# Nanobody designs against a DUF4286 family protein

The target was a DUF4286 family protein from Bacteroidales, or possibly one domain of it.

Target sequence: MAEKLVLNTSFHVDKSVEQEFLRWLGEDFLAGLKADGCPFEVEAVSRLLMTVEEGLASYAVRVAAPSLNLDEAVARWETYLSGERLGAMQQHLGNRMLFFTTPMEDIEL

Starting nanobody (VHH), numbered sequentially along the chain: QVQLVESGGGLVQVGGSLRLSCVVSGSISYVPNLGWYRQAPGKRREMVADIMYAGGAIYAGSVKGRFTISRDNAKKTSYLQMNNVKPEDTGVYYCRLTDPLVYWGQGTQVTVSS

Backbone model:
Amino acid sequence: MAEKLVLNTSFHVDKSVEQEFLRWLGEDFLAGLKADGCPFEVEAVSRLLMTVEEGLASYAVRVAAPSLNLDEAVARWETYLSGERLGAMQQHLGNRMLFFTTPMEDIEL
Amino acid sequence: QVQLVESGGGLVQVGGSLRLSCVVSGSISYVPNLGWYRQAPGKRREMVADIMYAGGAIYAGSVKGRFTISRDNAKKTSYLQMNNVKPEDTGVYYCRLTDPLVYWGQGTQVTVSS
């Protein structure tokens, strides 16, 4: 059975700032992680097709962890989420951008 | 079914300290980010600090170095230690949880007096 650690970071954003968020996500945040040599590989960026809360759009960023240890992977990924790029956008958007990370394990059936 | 209860607000003198707590209760076993936001009268609610499950923290520039966010996962509790408070720190402080719904507490007033 193959086990693969995946971290899924969900973003809920006010629809009024959705396009600004998407530009930042691609051009600043994810591009910056790649430029910094982030060891987590971005596997997918998805838009949720269901409404989680009225007036919000929801996006998921799925990254593959480079290490096998769950606690190490979560802690290391959190250093990127607490960095200047996301911190500045969170401060800029305030409650119009909310996020959280869900660790998961891909399994083979 | 998820509820957030803030405590610890009140009056504090300029340069003083105050500690806020947010307890998460209800049918939730994994509590991801626990954040603190504040709102002054006539202003937009702004992020103060946010702490992730493993302890990674984000701070607003205006509070960095003065405020410390921490959490106790066993108690499903987030703490905001406010040191060297300034008049601009006055406002209602709200706890936030996202999973996948967004939950806010009712808020606790912090008033900084000279």
């Amino acid at each position: 059975m193959a086990e693969k650690l995946v971290l899924n970071t969900s973003f809920h954003v006010d629809k009024s700032v959705e396009q600004e968020f998407l530009r930042w996500l691609g051009e600043d945040f994810l591009a910056g992680l790649k430029a910094d040599g982030c060891p987590f590989e971005v596997e997918a960026v998805s838009r949720l097709l269901m409404t989680v809360e009225e007036g919000l759009a929801s996006y998921a960023v799925r990254v593959a962890a480079p290490s096998l240890n769950l606690d190490e992977a979560v802690a290391r990924w959190e250093t990127y989420l607490s960095g200047e790029r996301l911190g500045a956008m969170q401060q800029h958007l305030g409650n119009r951008m909310l996020f959280f990370t869900t660790p998961m394990e891909d399994i083979e059936l | 079914q998820v509820q957030l209860v803030e405590s610890g607000g009140g009056l504090v003198q300029v340069g003083g300290s105050l500690r806020l707590s947010c307890v998460v209760s209800g049918s939730i076993s994994y509590v991801p980010n626990l954040g603190w936001y504040r709102q002054a009268p006539g202003k937009r609610r702004e992020m103060v600090a946010d702490i992730m499950y493993a302890g990674g923290a984000i701070y607003a520039g205006s509070v960095k170095g003065r405020f410390t966010i921490s959490r106790d996962n066993a108690k499903k509790t987030s703490y905001l230690q406010m040191n060297n408070v300034k008049p601009e720190d006055t406002g209602v402080y709200y706890c936030r949880l996202t999973d996948p719904l967004v939950y806010w507490g009712q808020g606790t007033q912090v008033t900084v007096s000279s």

All structures and binding outcomes here are computed predictions, unsupported by experiment.

## G55K

The G55K mutation in CDR2 ranked worse than the starting nanobody, which remained the parent sequence. Binder Gly55 had hydrogen-bonded through its backbone to Glu78 on a target helix. Lysine might be expected to suit an acidic neighbor, but this design could not be placed reliably on the target, and the contacts did not reveal why.

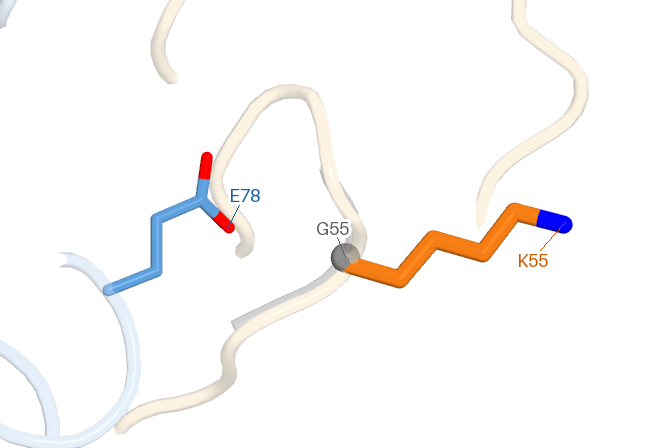
G55K beside target Glu78, with the old side chain in gray, the new one in orange and target residues in blue. The close-ups each come from a single predicted structure, whose polar contacts are dashed; the text goes by what most predictions agree on, which may be fewer bonds.

## N33A

N33A, in CDR1, gave a poorer predicted binder and was dropped. Binder Asn33 had hydrogen-bonded to the backbone of Phe99 on a target strand and rested against neighboring Phe100. With alanine, the binding mode became uncertain. A methyl group cannot replace the amide's hydrogen bond, which may have helped fix the loop against the strand.

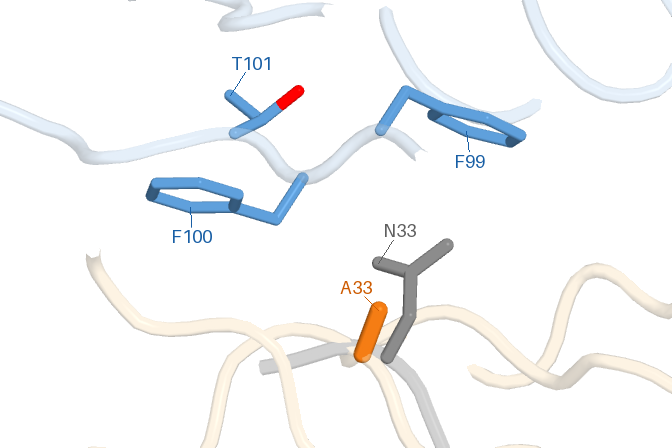
N33A with target Phe99, Phe100 and Thr101.

## M52P+Y53F+R96K

Combining M52P and Y53F in CDR2 with R96K in CDR3 was predicted to be severely damaging. In the parent sequence, Met52 lay against target Glu78, Leu81, Ser82 and Phe99, the Tyr53 backbone bonded to Glu78, and the binder's Arg96 touched target Leu98. No dependable complex emerged for the mutant. Replacing a long, flexible methionine with rigid proline was a plausible cause, though none of the mutations was tested alone.

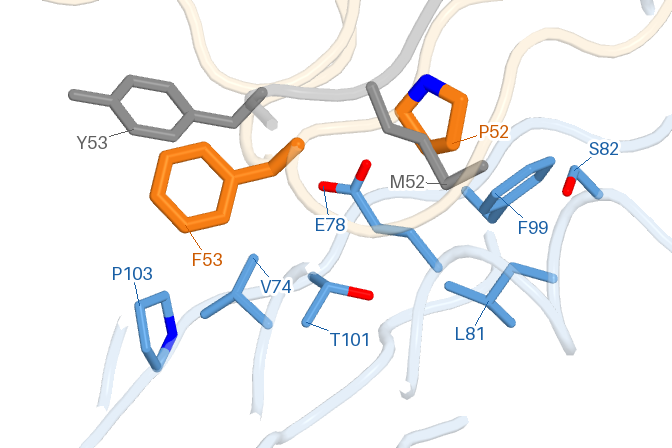
Y53F and M52P, laid onto the earlier design's pose, with target Val74, Glu78, Leu81, Ser82, Phe99, Thr101 and Pro103.

## P100L

P100L, in CDR3, was predicted to be tolerated, ranking about level with the parent sequence, and was not kept. Leucine preserved the proline's backbone hydrogen bond to target His12 and also reached target Val52. Binder Asp99 gained a backbone bond to His12, while binder Thr98 shifted from target Phe100 to Leu98. The loop apparently rearranged its contacts without net benefit.

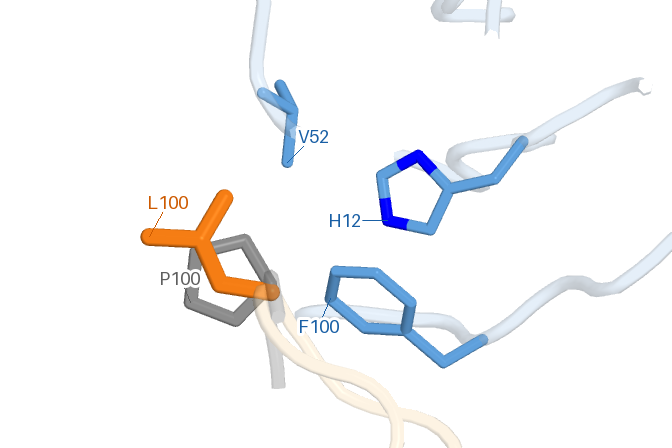
P100L with target His12, Val52 and Phe100.

## G56A

The G56A design was superior by the score and became the parent sequence. Like glycine, alanine at this CDR2 position bonded to target Glu78 through its backbone, but it also made close nonpolar contact with that residue. The methyl group probably filled a small space beside the helix and may have steadied the turn. The gain came even though binder Tyr30 lost its hydrogen bond to the backbone of target Thr101.

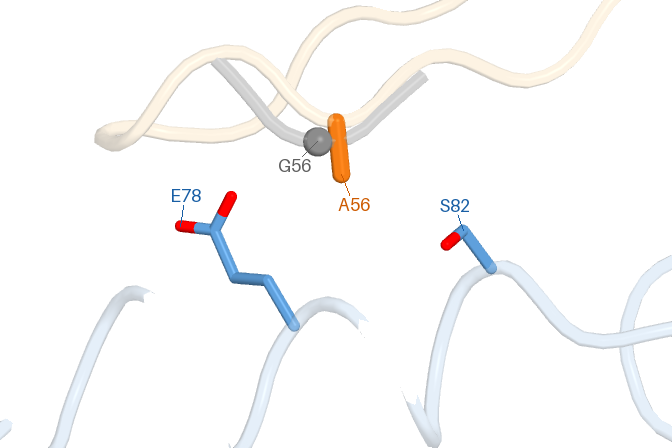
G56A with target Glu78 and Ser82.

## I58Y

With I58Y in CDR2, the design ranked worse and was set aside. Binder Ile58 had sat against target Phe99, whereas tyrosine lay against Gly87 and Gln90 in a helical stretch of the target. Binder Tyr53 also picked up target Val74. The larger ring seemed not to fit where isoleucine had, and the new contacts apparently did not make up for leaving Phe99.

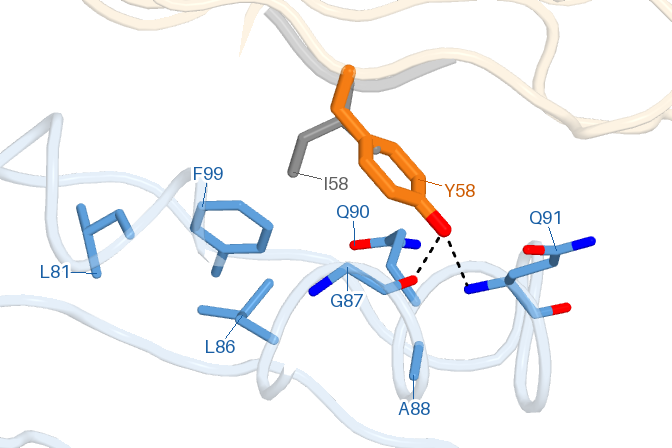
I58Y with target Leu81, Leu86, Gly87, Ala88, Gln90, Gln91 and Phe99.

## A56T

A56T was inferior by the score, so alanine stayed. Threonine retained the backbone bond and close contact with target Glu78 and added a side-chain hydrogen bond to it. However, neighboring binder Gly55 lost its own backbone bond to Glu78. The branched side chain may have disturbed the way the turn held the glutamate, at a cost the new bond did not repay.

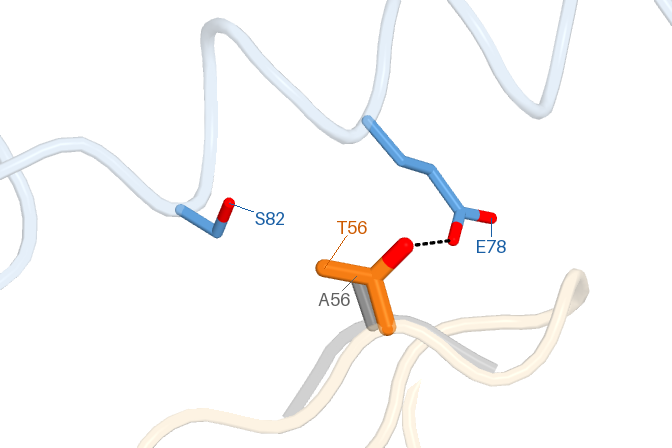
A56T with target Glu78 and Ser82.

## N33K+A54Y+A56Y

N33K in CDR1, together with A54Y and A56Y in CDR2, produced a much poorer predicted binder. Binder Asn33 had engaged target Phe99 and Phe100, Ala54 had touched target Ala75, and both alanines had bonded through their backbones to Glu78. The mutant had no well-defined position on the target. Aromatic rings could have crowded the helix, and lysine could have broken the link to the strand, but these effects could not be separated.

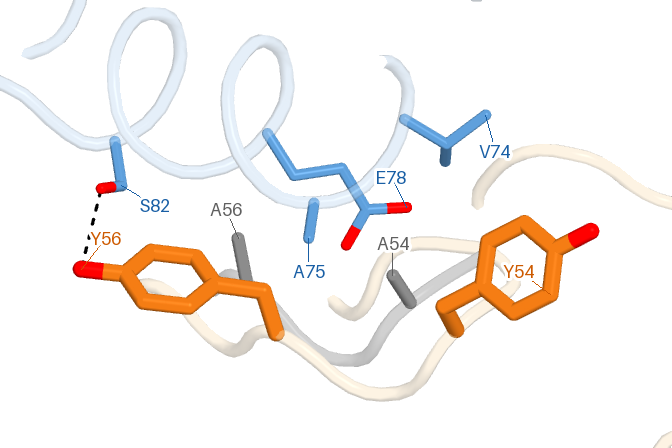
A54Y and A56Y with target Val74, Ala75, Glu78 and Ser82.

## P32H+A54S+A56G

The design carrying P32H, A54S and A56G ranked far worse than the parent sequence. It replaced the CDR1 proline that lay against target Phe100, put a hydroxyl on the CDR2 residue facing target Ala75, and removed the methyl group beside Glu78. Its placement was too uncertain to give new contacts. Glycine at 56 had been compatible with a modelled complex at the start, so the reversion alone was unlikely to explain the whole drop.

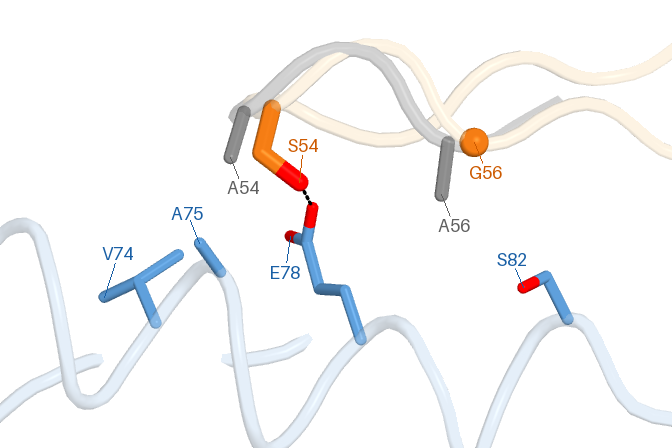
A54S and A56G with target Val74, Ala75, Glu78 and Ser82.

## S29D+V31I+D99G

S29D and V31I in CDR1, combined with D99G in CDR3, were predicted to be advantageous, and all were carried forward alongside G56A. Binder positions 29 and 31 had no consistent target contact before or after, and position 99 only grazed target Phe100 in either form. Elsewhere, binder Ile58 gained contact with target Leu86, and binder Pro100 settled against Phe100 while losing its backbone bond to His12. The benefit was probably indirect, perhaps through loop shape, and could not be credited to any single mutation.

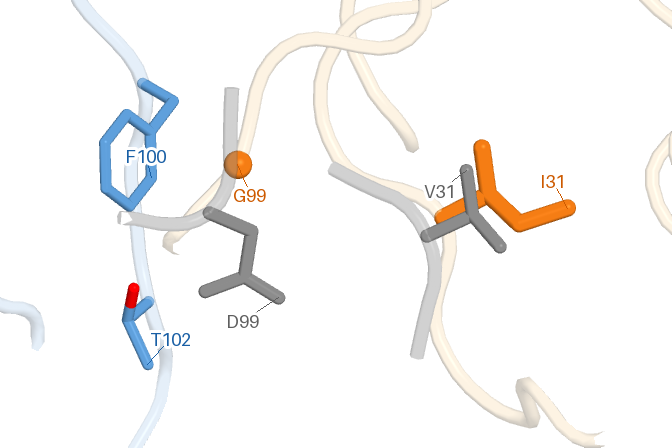
D99G and V31I with target Phe100 and Thr102.

## Y30S+A54F+A56E

Y30S+A54F+A56E was far inferior by the score and was discarded. In CDR1, serine lost the contact that Tyr30 had made with target Pro103. In CDR2, Phe54 kept Val74 but traded Ala75 for closer contact with Glu78, while Glu56 reached target Thr79 and hydrogen-bonded to Ser82. Both kept their backbone bonds to Glu78.

Binder Gly99 gained a backbone bond to target His12, but binder Arg45 lost one to Asn95, and Ile58 left Leu86. Removing the tyrosine ring, enlarging position 54 or placing an acid beside Glu78 could each have outweighed the added contacts.

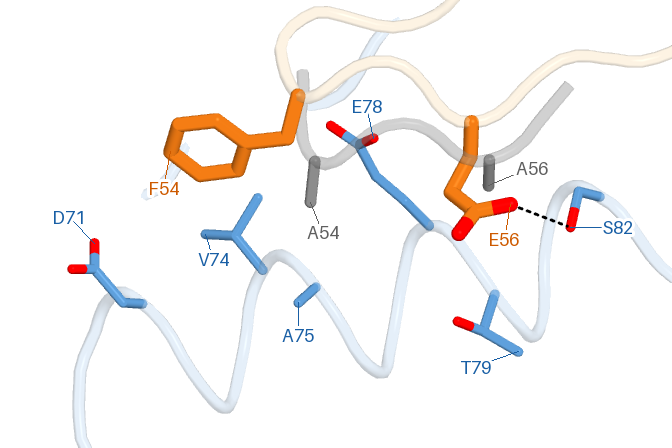
A54F and A56E with target Asp71, Val74, Ala75, Glu78, Thr79 and Ser82.

## G99N

G99N yielded a better predicted binder and was adopted into the parent sequence. Asparagine, like glycine, only brushed target Phe100, so the differences lay around it. Binder Pro100 recovered its backbone bond to target His12, binder Val102 formed one to Glu53, and Tyr30 came against Thr101. The Arg45 bond to target Asn95 and the Ile58 contact with Leu86 were lost. Asparagine often suits turns, and it may have favored a CDR3 shape that presented its backbone well.

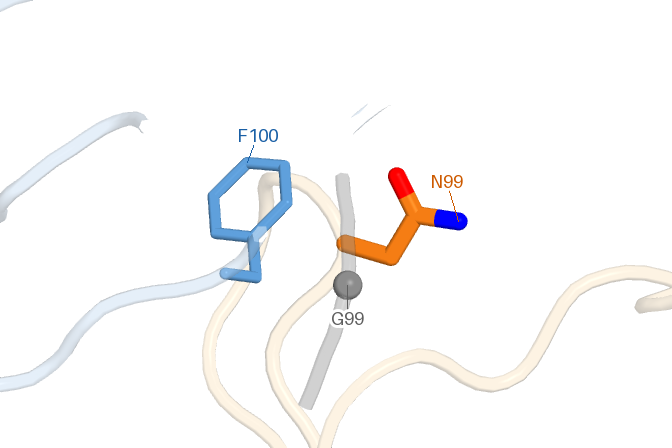
G99N beside target Phe100.

## G55R

G55R left the ranking essentially unchanged and was not retained. Arginine kept the glycine's backbone bond to target Glu78 without forming a salt bridge, and binder Ala54 lost contact with target Ala75. Position 55 could therefore hold a long, positive side chain, at least in this parent sequence. Neither size nor charge alone explained the earlier result with lysine.

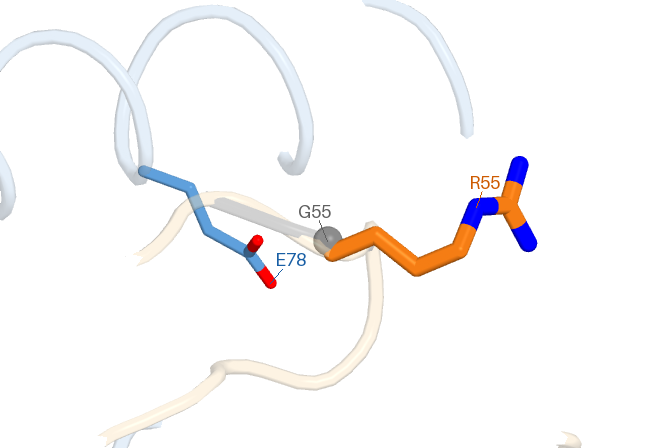
G55R beside target Glu78.

## Y30L

On its own, Y30L was predicted to be highly damaging. In the parent sequence, binder Tyr30 hydrogen-bonded to the backbone of target Thr101 and lay against Thr101 and Pro103. Leucine made no lasting contact, and the backbone bonds from binder Gly61, Pro100 and Val102 to target Gln91, His12 and Glu53, respectively, also disappeared. The ring's reach and flat surface probably helped seat the whole nanobody, since G56A had improved the ranking even without the Thr101 hydrogen bond.

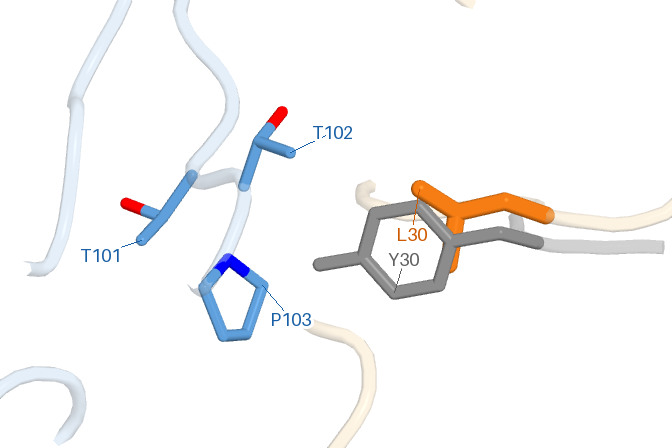
Y30L with target Thr101, Thr102 and Pro103.

## N33W

The N33W design ranked much worse, and asparagine was kept. Binder Asn33 had touched target Phe99 and bonded to its backbone, whereas the tryptophan mutant found no convincing binding mode. With alanine also unfavorable, the position appeared to need a compact polar group able to reach the strand's backbone.

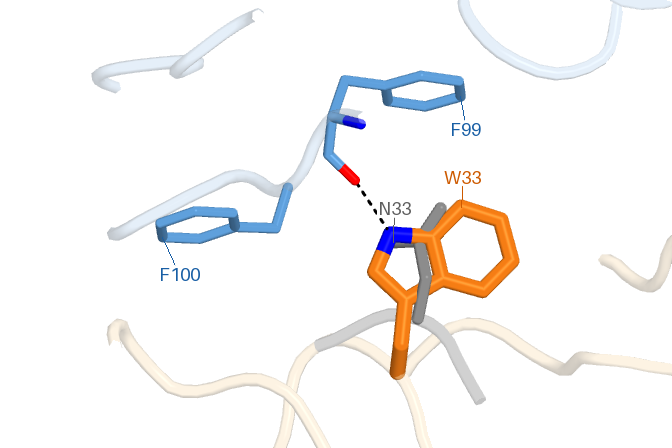
N33W with target Phe99 and Phe100.

## N99L

N99L made the nanobody a far poorer predicted binder and was rejected. Where asparagine had only skimmed target Phe100, leucine formed a backbone bond to His12, and binder Thr98 gained target Leu98. Meanwhile, binder Tyr30 lost its close fit with target Thr101, as did binder Val102 with Glu53. These exchanges did not readily explain so large a drop, although a hydrophobic side chain may have supported the loop's shape less well.

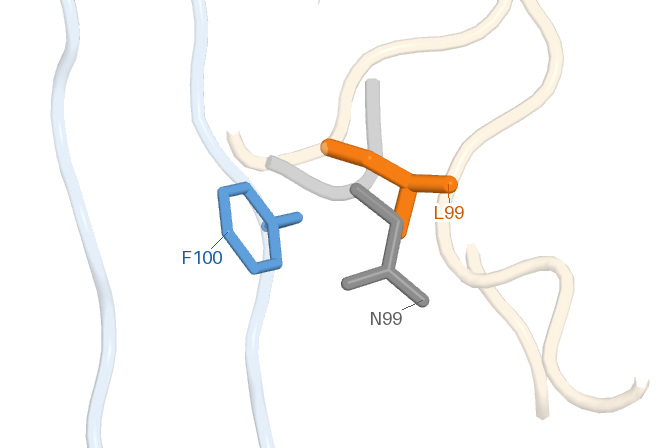
N99L beside target Phe100.

## A54P

A54P was greatly inferior by the score, leaving the parent sequence unchanged. Binder Ala54 had touched target Ala75 and bonded through its backbone to Glu78, but with proline the complex could not be modelled with confidence. Proline lacks a backbone NH and restricts the chain's geometry, so it probably disrupted the turn around the glutamate.

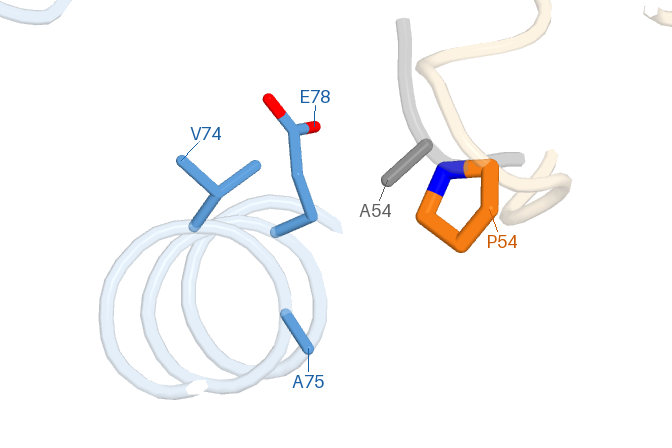
A54P with target Val74, Ala75 and Glu78.

## Final design

The best design was the one produced by G99N, carrying S29D+V31I+G56A+D99N relative to the start. It ranked far better than the starting nanobody, with a moderately confident predicted interface.

Final sequence: QVQLVESGGGLVQVGGSLRLSCVVSGSIDYIPNLGWYRQAPGKRREMVADIMYAGAAIYAGSVKGRFTISRDNAKKTSYLQMNNVKPEDTGVYYCRLTNPLVYWGQGTQVTVSS

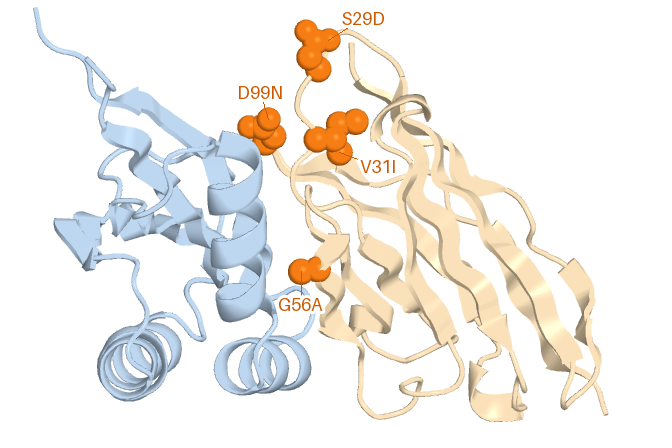
The whole final complex, with the target in pale blue, the binder in pale orange and side chains that differ from the start as orange spheres.

## What the predictions favored

On the helical side, the predictions favored a compact CDR2 turn whose backbone, from binder positions 53 to 56, hydrogen-bonded to target Glu78. Alanine suited position 56 better than glycine or threonine. Alanine also remained the choice at 54, although only proline was tested there alone. Position 55 gained nothing from a positive charge. Hydrophobic Met52 and Ile58 spanned the helix and strand around target Ser82 and Phe99, with isoleucine preferred to tyrosine at 58 and Met52 never varied alone.

Along the target strand from Leu98 to Pro103, the predictions favored an aromatic tyrosine at binder position 30 and a small, hydrogen-bonding asparagine at 33, while Pro32 lay against target Phe100. In CDR3, asparagine was preferred to glycine or leucine at 99, apparently for indirect reasons, and position 100 accepted proline or leucine.

The mutations to avoid were those that removed the Tyr30 ring or Asn33 amide, put proline at 54, branching at 56 or a large ring at 58, or placed leucine at 99. Extra contacts were not enough to improve a design's predicted binding when existing ones were displaced.